# Designing a nanobody against a ComGF family competence protein

Target, a ComGF family competence protein from an unclassified Virgibacillus (possibly one domain of it): MLKSISNQSDIHELSIQQFFQHLRNEVMQATDIRIVANKLLLESNGATVSFELYQELIRRQVNGLGHEIYVRGVKDFSLAPLSYGFQIIITSTEGDTFEKDIILYE

Starting nanobody, numbered sequentially along the chain: QVQLQESGGGSVQAGGSLKLSCAASGRTFGLYSMGWFRQAPGQDREFVATISKEGLINYADSVKGRFTISRDNAKNTGYLQMNSLKPEDTAVYYCAAFNGIRVRNPERVDYWGQGTQVTVSS

Predicted structure:
């Protein structure tokens, strides 16, 4: 039996999983990866791409400009370096937590 | 503030080995990621190897399998073991410290050492 997506929490989870996949793809293209003031900074194609929590949104910017929204309804966006990459933890405004490890083996 | 001092450079024949050391002073080395970059005459400074403060290691393709980066935070020292050296490895080698997971762009390095010459003769 297939479960239908029937509430806002299921739709929100899909949005976050799509964001995780997109972020992984951008990280794999980046030459430099830094975490500064809880922003993820990626050097890609001569530009600095950033992902950050802004007014309950995860937004992407290029060289500090733009307002490209990737996730809505976010209470917390946490980034933690690991010995094999880094971890992303997203807490929704509804209190649900979503985690993803981004693996950066050389 | 972190001050970095390289040692262990010198001249070797092709196929030889050298081990570089980078002694850090000032703030504790364990708060920073570290790396080695090199600059040959007439070339830009290029990434060689990095090790994050969490232990994530990356190498340039040209040195992978021949060079090994390591660090000893208790001694505030980083190392670069260089084996199977080639004339193309001849350069000034710089120790680098940075705050980041992976840094390959010299412009993102926070602190540099003064450099140590490595010369590999054929």
């Amino acid at each position: 039996m297939l479960k239908s997506i029937s509430n806002q929490s299921d739709i929100h989870e899909l949005s976050i999983q799509q964001f995780f996949q997109h972020l992984r793809n951008e990280v794999m293209q980046a030459t430099d990866i830094r975490i500064v003031a809880n922003k993820l900074l990626l050097e890609s194609n001569g530009a600095t791409v950033s992902f950050e929590l802004y007014q309950e949104l995860i937004r992407r910017q290029v060289n500090g400009l733009g307002h490209e929204i990737y996730v809505r309804g976010v209470k917390d966006f946490s980034l933690a370096p690991l010995s094999y990459g880094f971890q992303i933890i997203i807490t929704s405004t509804e209190g649900d937590t979503f985690e993803k490890d981004i693996i950066l083996y050389e | 503030q972190v001050q970095l001092q390289e040692s262990g450079g010198g001249s070797v024949q092709a196929g030889g080995s050298l081990k570089l050391s980078c002694a850090a002073s000032g703030r504790t080395f364990g708060l920073y990621s570290m790396g080695w970059f090199r600059q040959a005459p007439g070339q830009d400074r290029e990434f060689v190897a990095t090790i994050s403060k969490e232990g994530l290691i990356n190498y340039a393709d040209s040195v992978k399998g021949r060079f090994t980066i390591s660090r000893d935070n208790a001694k505030n020292t980083g190392y670069l073991q260089m084996n199977s050296l080639k004339p193309e490895d001849t350069a000034v080698y710089y120790c680098a410290a940075f705050n980041g997971i992976r840094v390959r762009n010299p412009e993102r390095v926070d602190y540099w050492g003064q450099g140590t010459q490595v010369t590999v003769s054929s």

All structures and binding effects described here are computed, not measured.

## Trial 1

Problem: Claim: the L56I+N58R variant and the incumbent, here the starting nanobody, are predicted to bind about equally. True or false?

Solution: False; the variant is predicted to bind far worse. In the incumbent's CDR2 loop, L56 rests against target S83, Y84 and L104, and N58 against target E106. The variant has no reliable pose. Isoleucine branches closer to the backbone and may fit poorly, but the bulky arginine could also be responsible.

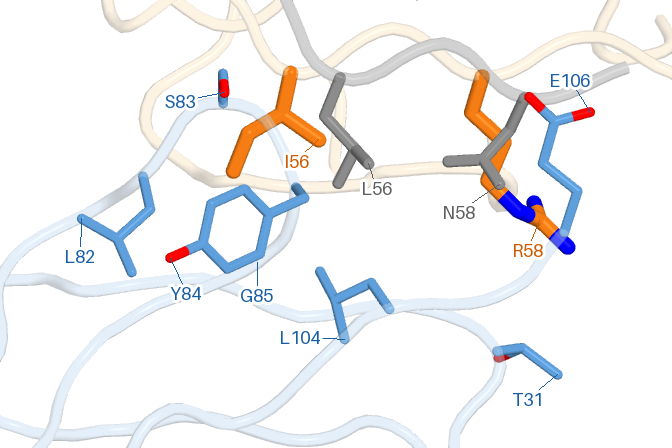
L56I+N58R near target S83, Y84, L104 and E106, with old side chains gray, new ones orange and target residues blue. Only one of the repeated predictions is pictured each time, with dashes for its possible hydrogen bonds; the text goes by what most predictions agree on, which may be fewer bonds.

## Trial 2

Problem: Does R102I+V103I reduce the binder's predicted affinity?

Solution: No, it seems to increase, and this variant becomes the incumbent. In CDR3, I102 gives up arginine's hydrogen bond to the target A30 backbone, keeps the backbone pairing with target I33, and meets target L104. I103 extends valine's contact with target R34 to D32, while binder R104 gains a hydrogen bond to the target T31 backbone. Added nonpolar contact beside the paired backbones plausibly explains the gain.

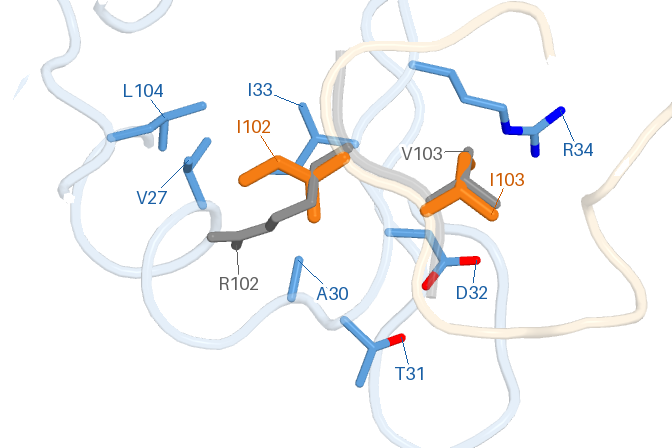
R102I+V103I near target A30, D32, I33, R34 and L104.

## Trial 3

Problem: I102Y+R108W: keep or toss, on predicted binding?

Solution: Toss; modelled binding worsens greatly. Y102 adds contacts with target A30, T31 and I33. W108 lies against target R34, L41 and T48, but replaces a salt bridge to target E43 with a hydrogen bond. Despite other gains at target R34, binder I103 loses touch with it, and binder R104 loses its bond to target T31. The large rings may displace the loop.

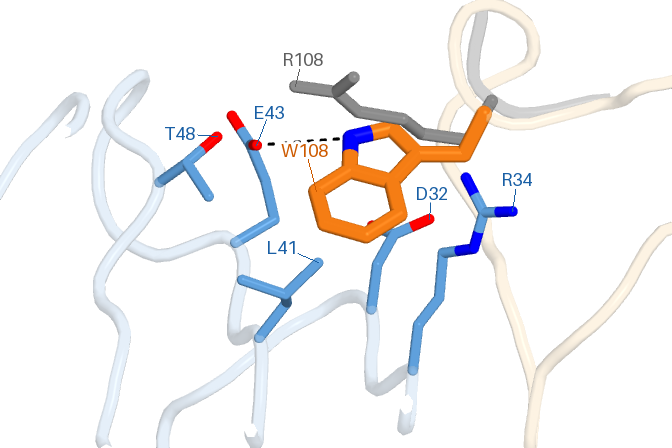
R108W near target R34, L41, E43 and T48.

## Trial 4

Problem: Is the target predicted to be bound less tightly after K53A+I57L+I103P+R104K?

Solution: Yes, much less tightly, with no dependable pose. Binder K53 and I57 have little target contact to lose, whereas I103 and R104 engage the target's T31–R34 stretch. Proline constrains the backbone and lacks an amide hydrogen, making it a plausible, though unisolated, cause.

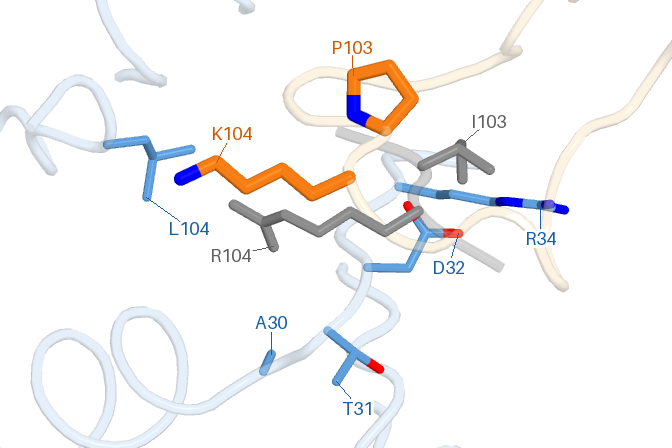
R104K+I103P near target T31, D32 and R34.

## Trial 5

Problem: What is the expected binding outcome of L56I+G100K?

Solution: Probably greatly diminished binding, and the pose is uncertain. Binder L56 is again replaced at the target's S83, Y84 and L104 patch. Binder G100 only grazes target I33 and R34, but lysine there would add bulk and a positive charge near that arginine.

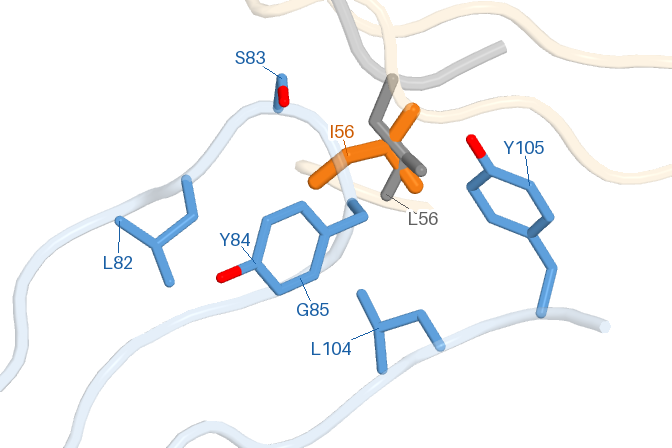
L56I near target S83, Y84 and L104.

## Trial 6

Problem: How should G30S+I101L rank against the incumbent in predicted binding?

Solution: Above it, so both changes carry forward. Position 30, in CDR1, makes no lasting target contact either way. L101 retains the backbone pairing with target I33 and the contacts with I33, I35 and F86, and also reaches P81. Leucine may fill this hydrophobic patch better, although an indirect effect of serine remains possible.

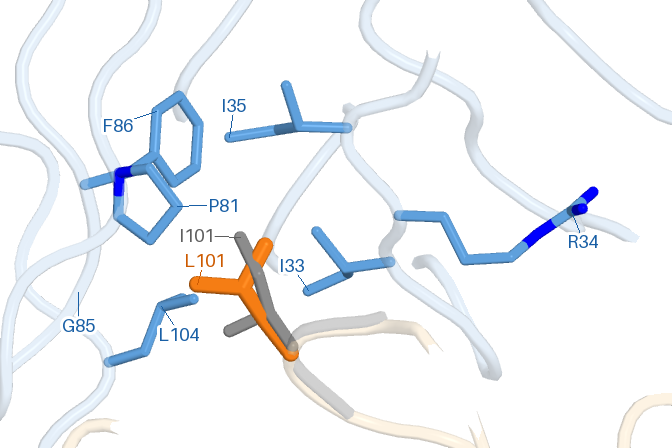
I101L near target I33, I35, P81 and F86.

## Trial 7

Problem: Claim: the E54G+L56F variant and the incumbent are predicted to bind about equally. True or false?

Solution: False; predicted binding is far worse, without a credible pose. Glycine removes the side chain resting on target P81. Phenylalanine puts a rigid ring where leucine fits against target S83, Y84, L104 and Y105. Either could unseat CDR2.

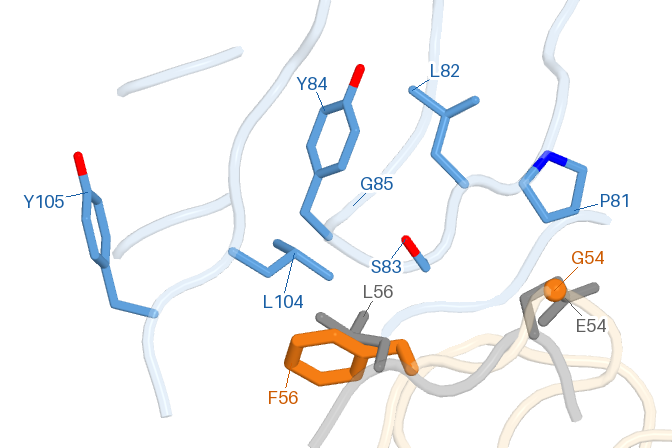
L56F+E54G near target P81, S83, Y84, L104 and Y105.

## Trial 8

Problem: Does N58T+N99D+E107S+R108G reduce the binder's predicted affinity?

Solution: No, it seems to increase, making this the new incumbent. Binder R108 bonds to target E43 and T48 but also sits near the like-charged target R34. Glycine gives up those bonds and removes that repulsion. G108 and D99 each form a backbone hydrogen bond with target R34. T58 loses asparagine's hydrogen bond to target E106, and position 107 remains out of steady contact. A friendlier setting for target R34 may outweigh the losses.

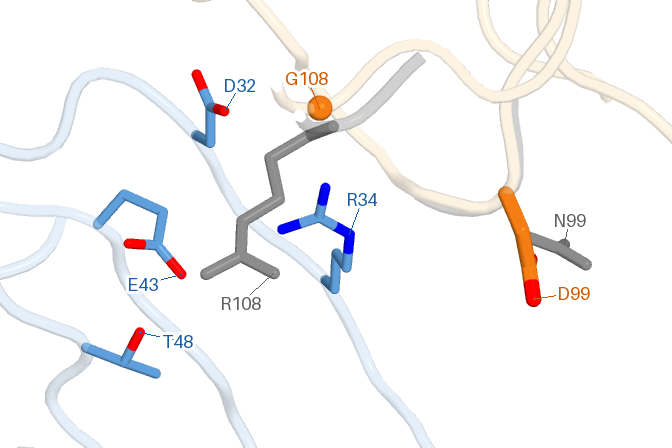
R108G+N99D near target D32, R34, E43 and T48.

## Trial 9

Problem: G100W+N105R: keep or toss, on predicted binding?

Solution: Toss; computed binding falls sharply. W100 spreads over target D32, I33, R34 and E43. R105 gains salt bridges to target D32 and E43 but loses asparagine's hydrogen bond to target T31. Meanwhile, binder I103 parts from target D32 and R34, and binder R104 from target A30. The added bulk may cost more in loop fit than the new contacts repay.

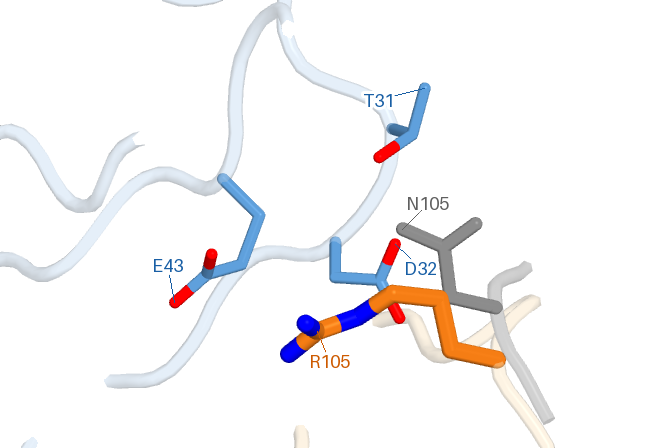
N105R near target T31, D32 and E43.

## Trial 10

Problem: Is the target predicted to be bound less tightly after G55A+D99V+L101F+G108T?

Solution: Yes, far less tightly. V99 and T108 lose the backbone hydrogen bonds to target R34, though T108 bonds to target D32 instead. Binder N105 loses its bond to target T31. F101 keeps leucine's contacts and adds target G85, while position 55 still just brushes target S83. The lost hydrogen bonds seem the likeliest explanation.

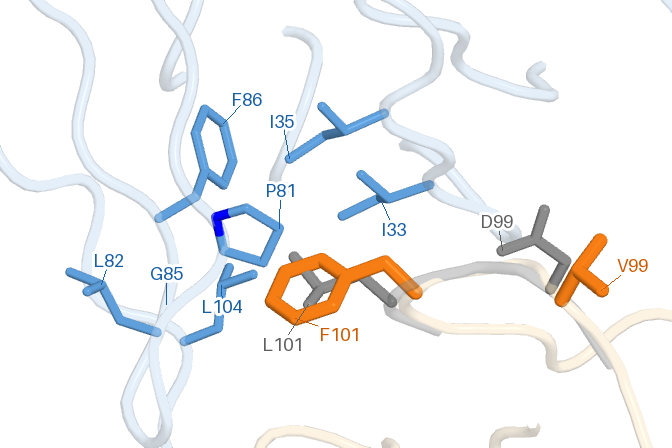
L101F+D99V near target I33, P81, G85 and F86.

## Trial 11

Problem: What is the expected binding outcome of S30G+L101I+I103V+G108R?

Solution: Probably diminished binding. Each change restores a starting residue. R108 recovers its bonds to target E43 and T48, but brings positive charge back beside target R34. V103 loses target D32, and binder I102 loses target L104. I101 keeps leucine's contacts and adds target I35, and position 30 stays clear, so the cost may lie mainly at 103 and 108.

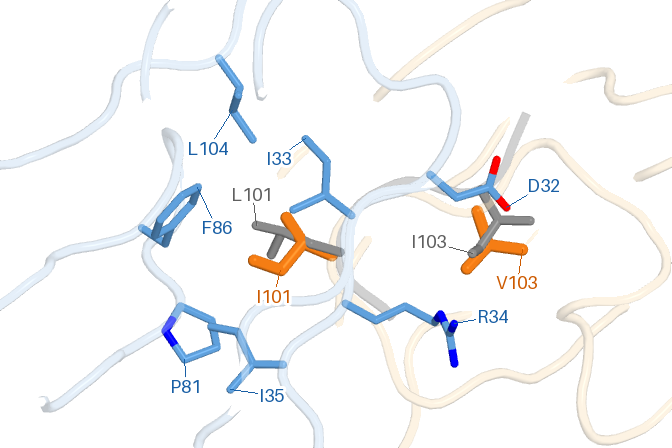
L101I+I103V near target D32, I33, R34, I35, P81 and F86.

## Trial 12

Problem: How should L56A+L101S rank against the incumbent in predicted binding?

Solution: Far below it, with no trustworthy pose. Both leucines occupy largely nonpolar surfaces: L56 at target Y84 and L104, and L101 at target I33, P81 and F86. Small alanine and polar serine probably leave these underfilled.

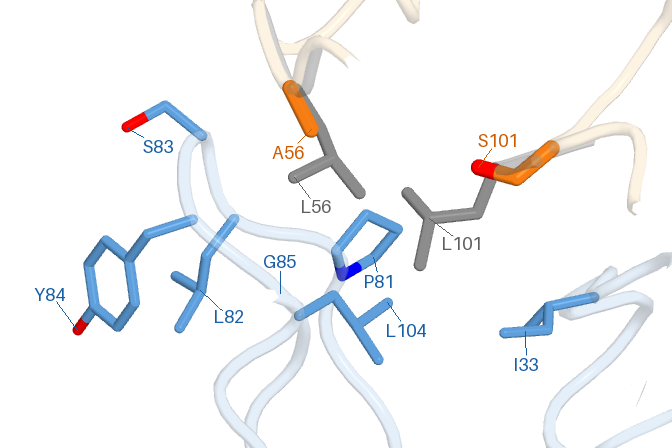
L101S+L56A, laid onto the incumbent's pose, near target I33, P81, Y84 and L104.

## Trial 13

Problem: Claim: the L56F+I102H variant and the incumbent are predicted to bind about equally. True or false?

Solution: False; modelled binding is much weaker and the placement unreliable. Binder L56 and I102 both touch target L104. Replacing them with rings, one of them polar, may spoil that shared hydrophobic contact.

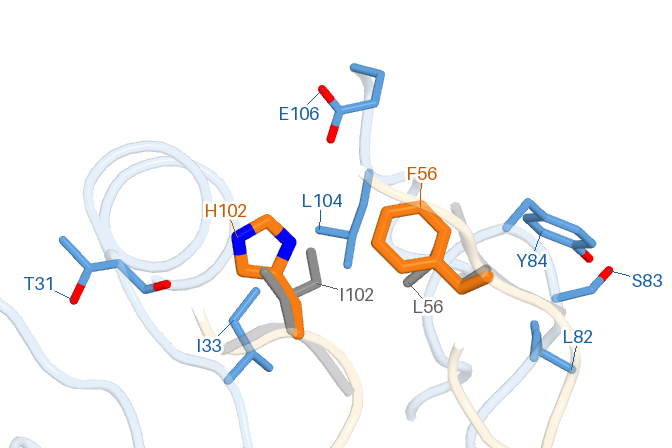
L56F+I102H near target I33, S83, Y84 and L104.

## Trial 14

Problem: Does G100E+L101I reduce the binder's predicted affinity?

Solution: Yes, it seems to drop steeply, and no convincing pose emerges. Isoleucine at 101 fits against target I33 and F86 in earlier designs, so suspicion falls on G100E. Although glutamate complements target R34 in charge, the loop may need glycine's small size or flexibility.

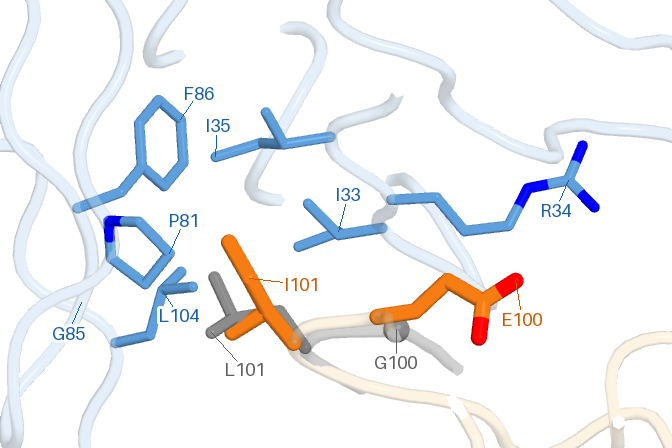
L101I+G100E near target I33, R34, P81 and F86.

## Trial 15

Problem: L56W+I103L: keep or toss, on predicted binding?

Solution: Toss; predicted binding is far poorer, and the pose is unresolved. Tryptophan may be too large for leucine's place at target S83, Y84 and L104. Leucine at 103 alters the branching that rests against target D32 and R34, which could also contribute.

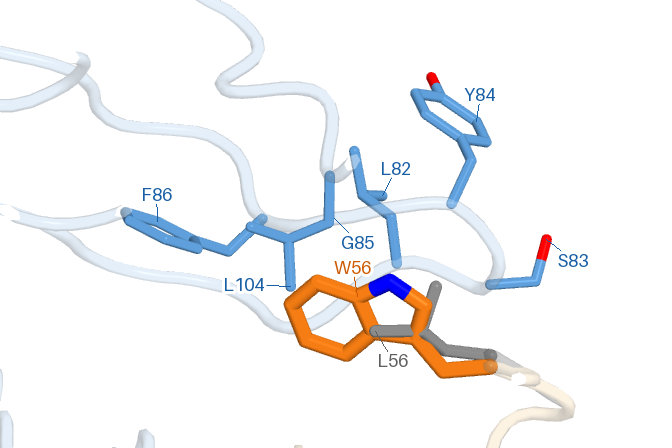
L56W near target S83, Y84 and L104.

## Trial 16

Problem: Is the target predicted to be bound less tightly after E54R+L101K?

Solution: Yes, much less tightly, with no settled pose. E54R reverses the charge beside target P81. L101K puts a charge where leucine meets target I33, P81 and F86, probably a costly place to bury one.

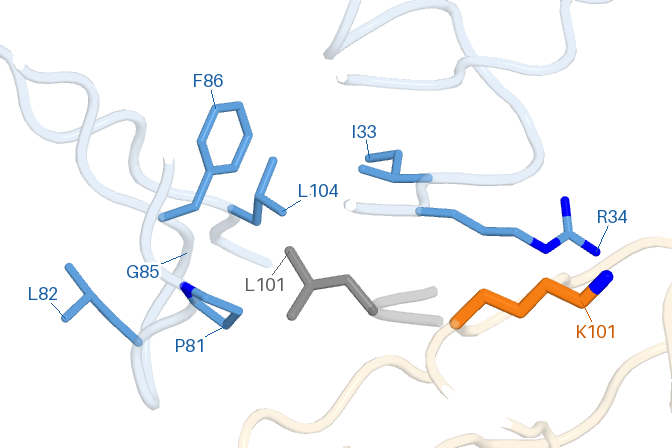
L101K, laid onto the incumbent's pose, near target I33, P81 and F86.

## What this target wants from a binder

The best design comes from trial 8 and carries G30S+N58T+N99D+I101L+R102I+V103I+E107S+R108G. It is predicted to bind far better than the start, with a confidently modelled interface.

Final nanobody: QVQLQESGGGSVQAGGSLKLSCAASGRTFSLYSMGWFRQAPGQDREFVATISKEGLITYADSVKGRFTISRDNAKNTGYLQMNSLKPEDTAVYYCAAFDGLIIRNPSGVDYWGQGTQVTVSS

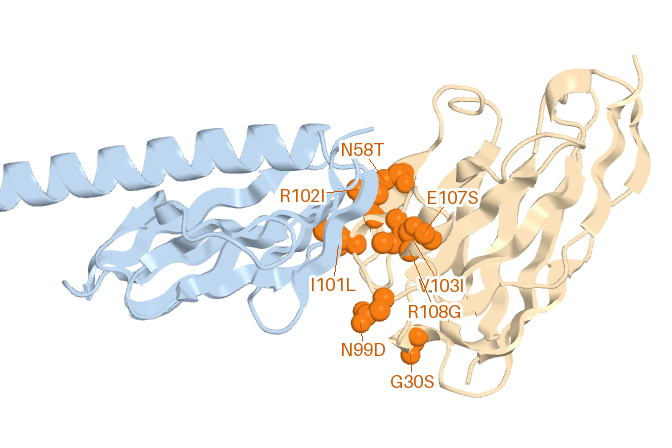
The final complex, with the target pale blue, the binder pale orange and side chains that differ from the start as orange spheres.

The predictions favor a CDR3 whose backbone hydrogen-bonds along the target's T31–R34 stretch, with medium-sized aliphatic side chains alongside. Binder L101 covers target I33, P81 and F86, I102 meets target L104, and I103 lies against target D32 and R34. Binder R104 and N105 bond to the target's A30–D32 region, while D99 and G108 engage target R34.

In CDR2, they favor keeping L56 against target S83, Y84 and L104, and E54 beside target P81. Binder Y59 and framework K64 add a backbone hydrogen bond and a salt bridge, respectively, to target E106.

The predictions disfavor replacing binder L56 or G100, placing polar or charged residues at 101, crowding CDR3 with aromatic rings, and putting positive charge near target R34. Because changes always come in groups, these preferences are inferences from recurring patterns.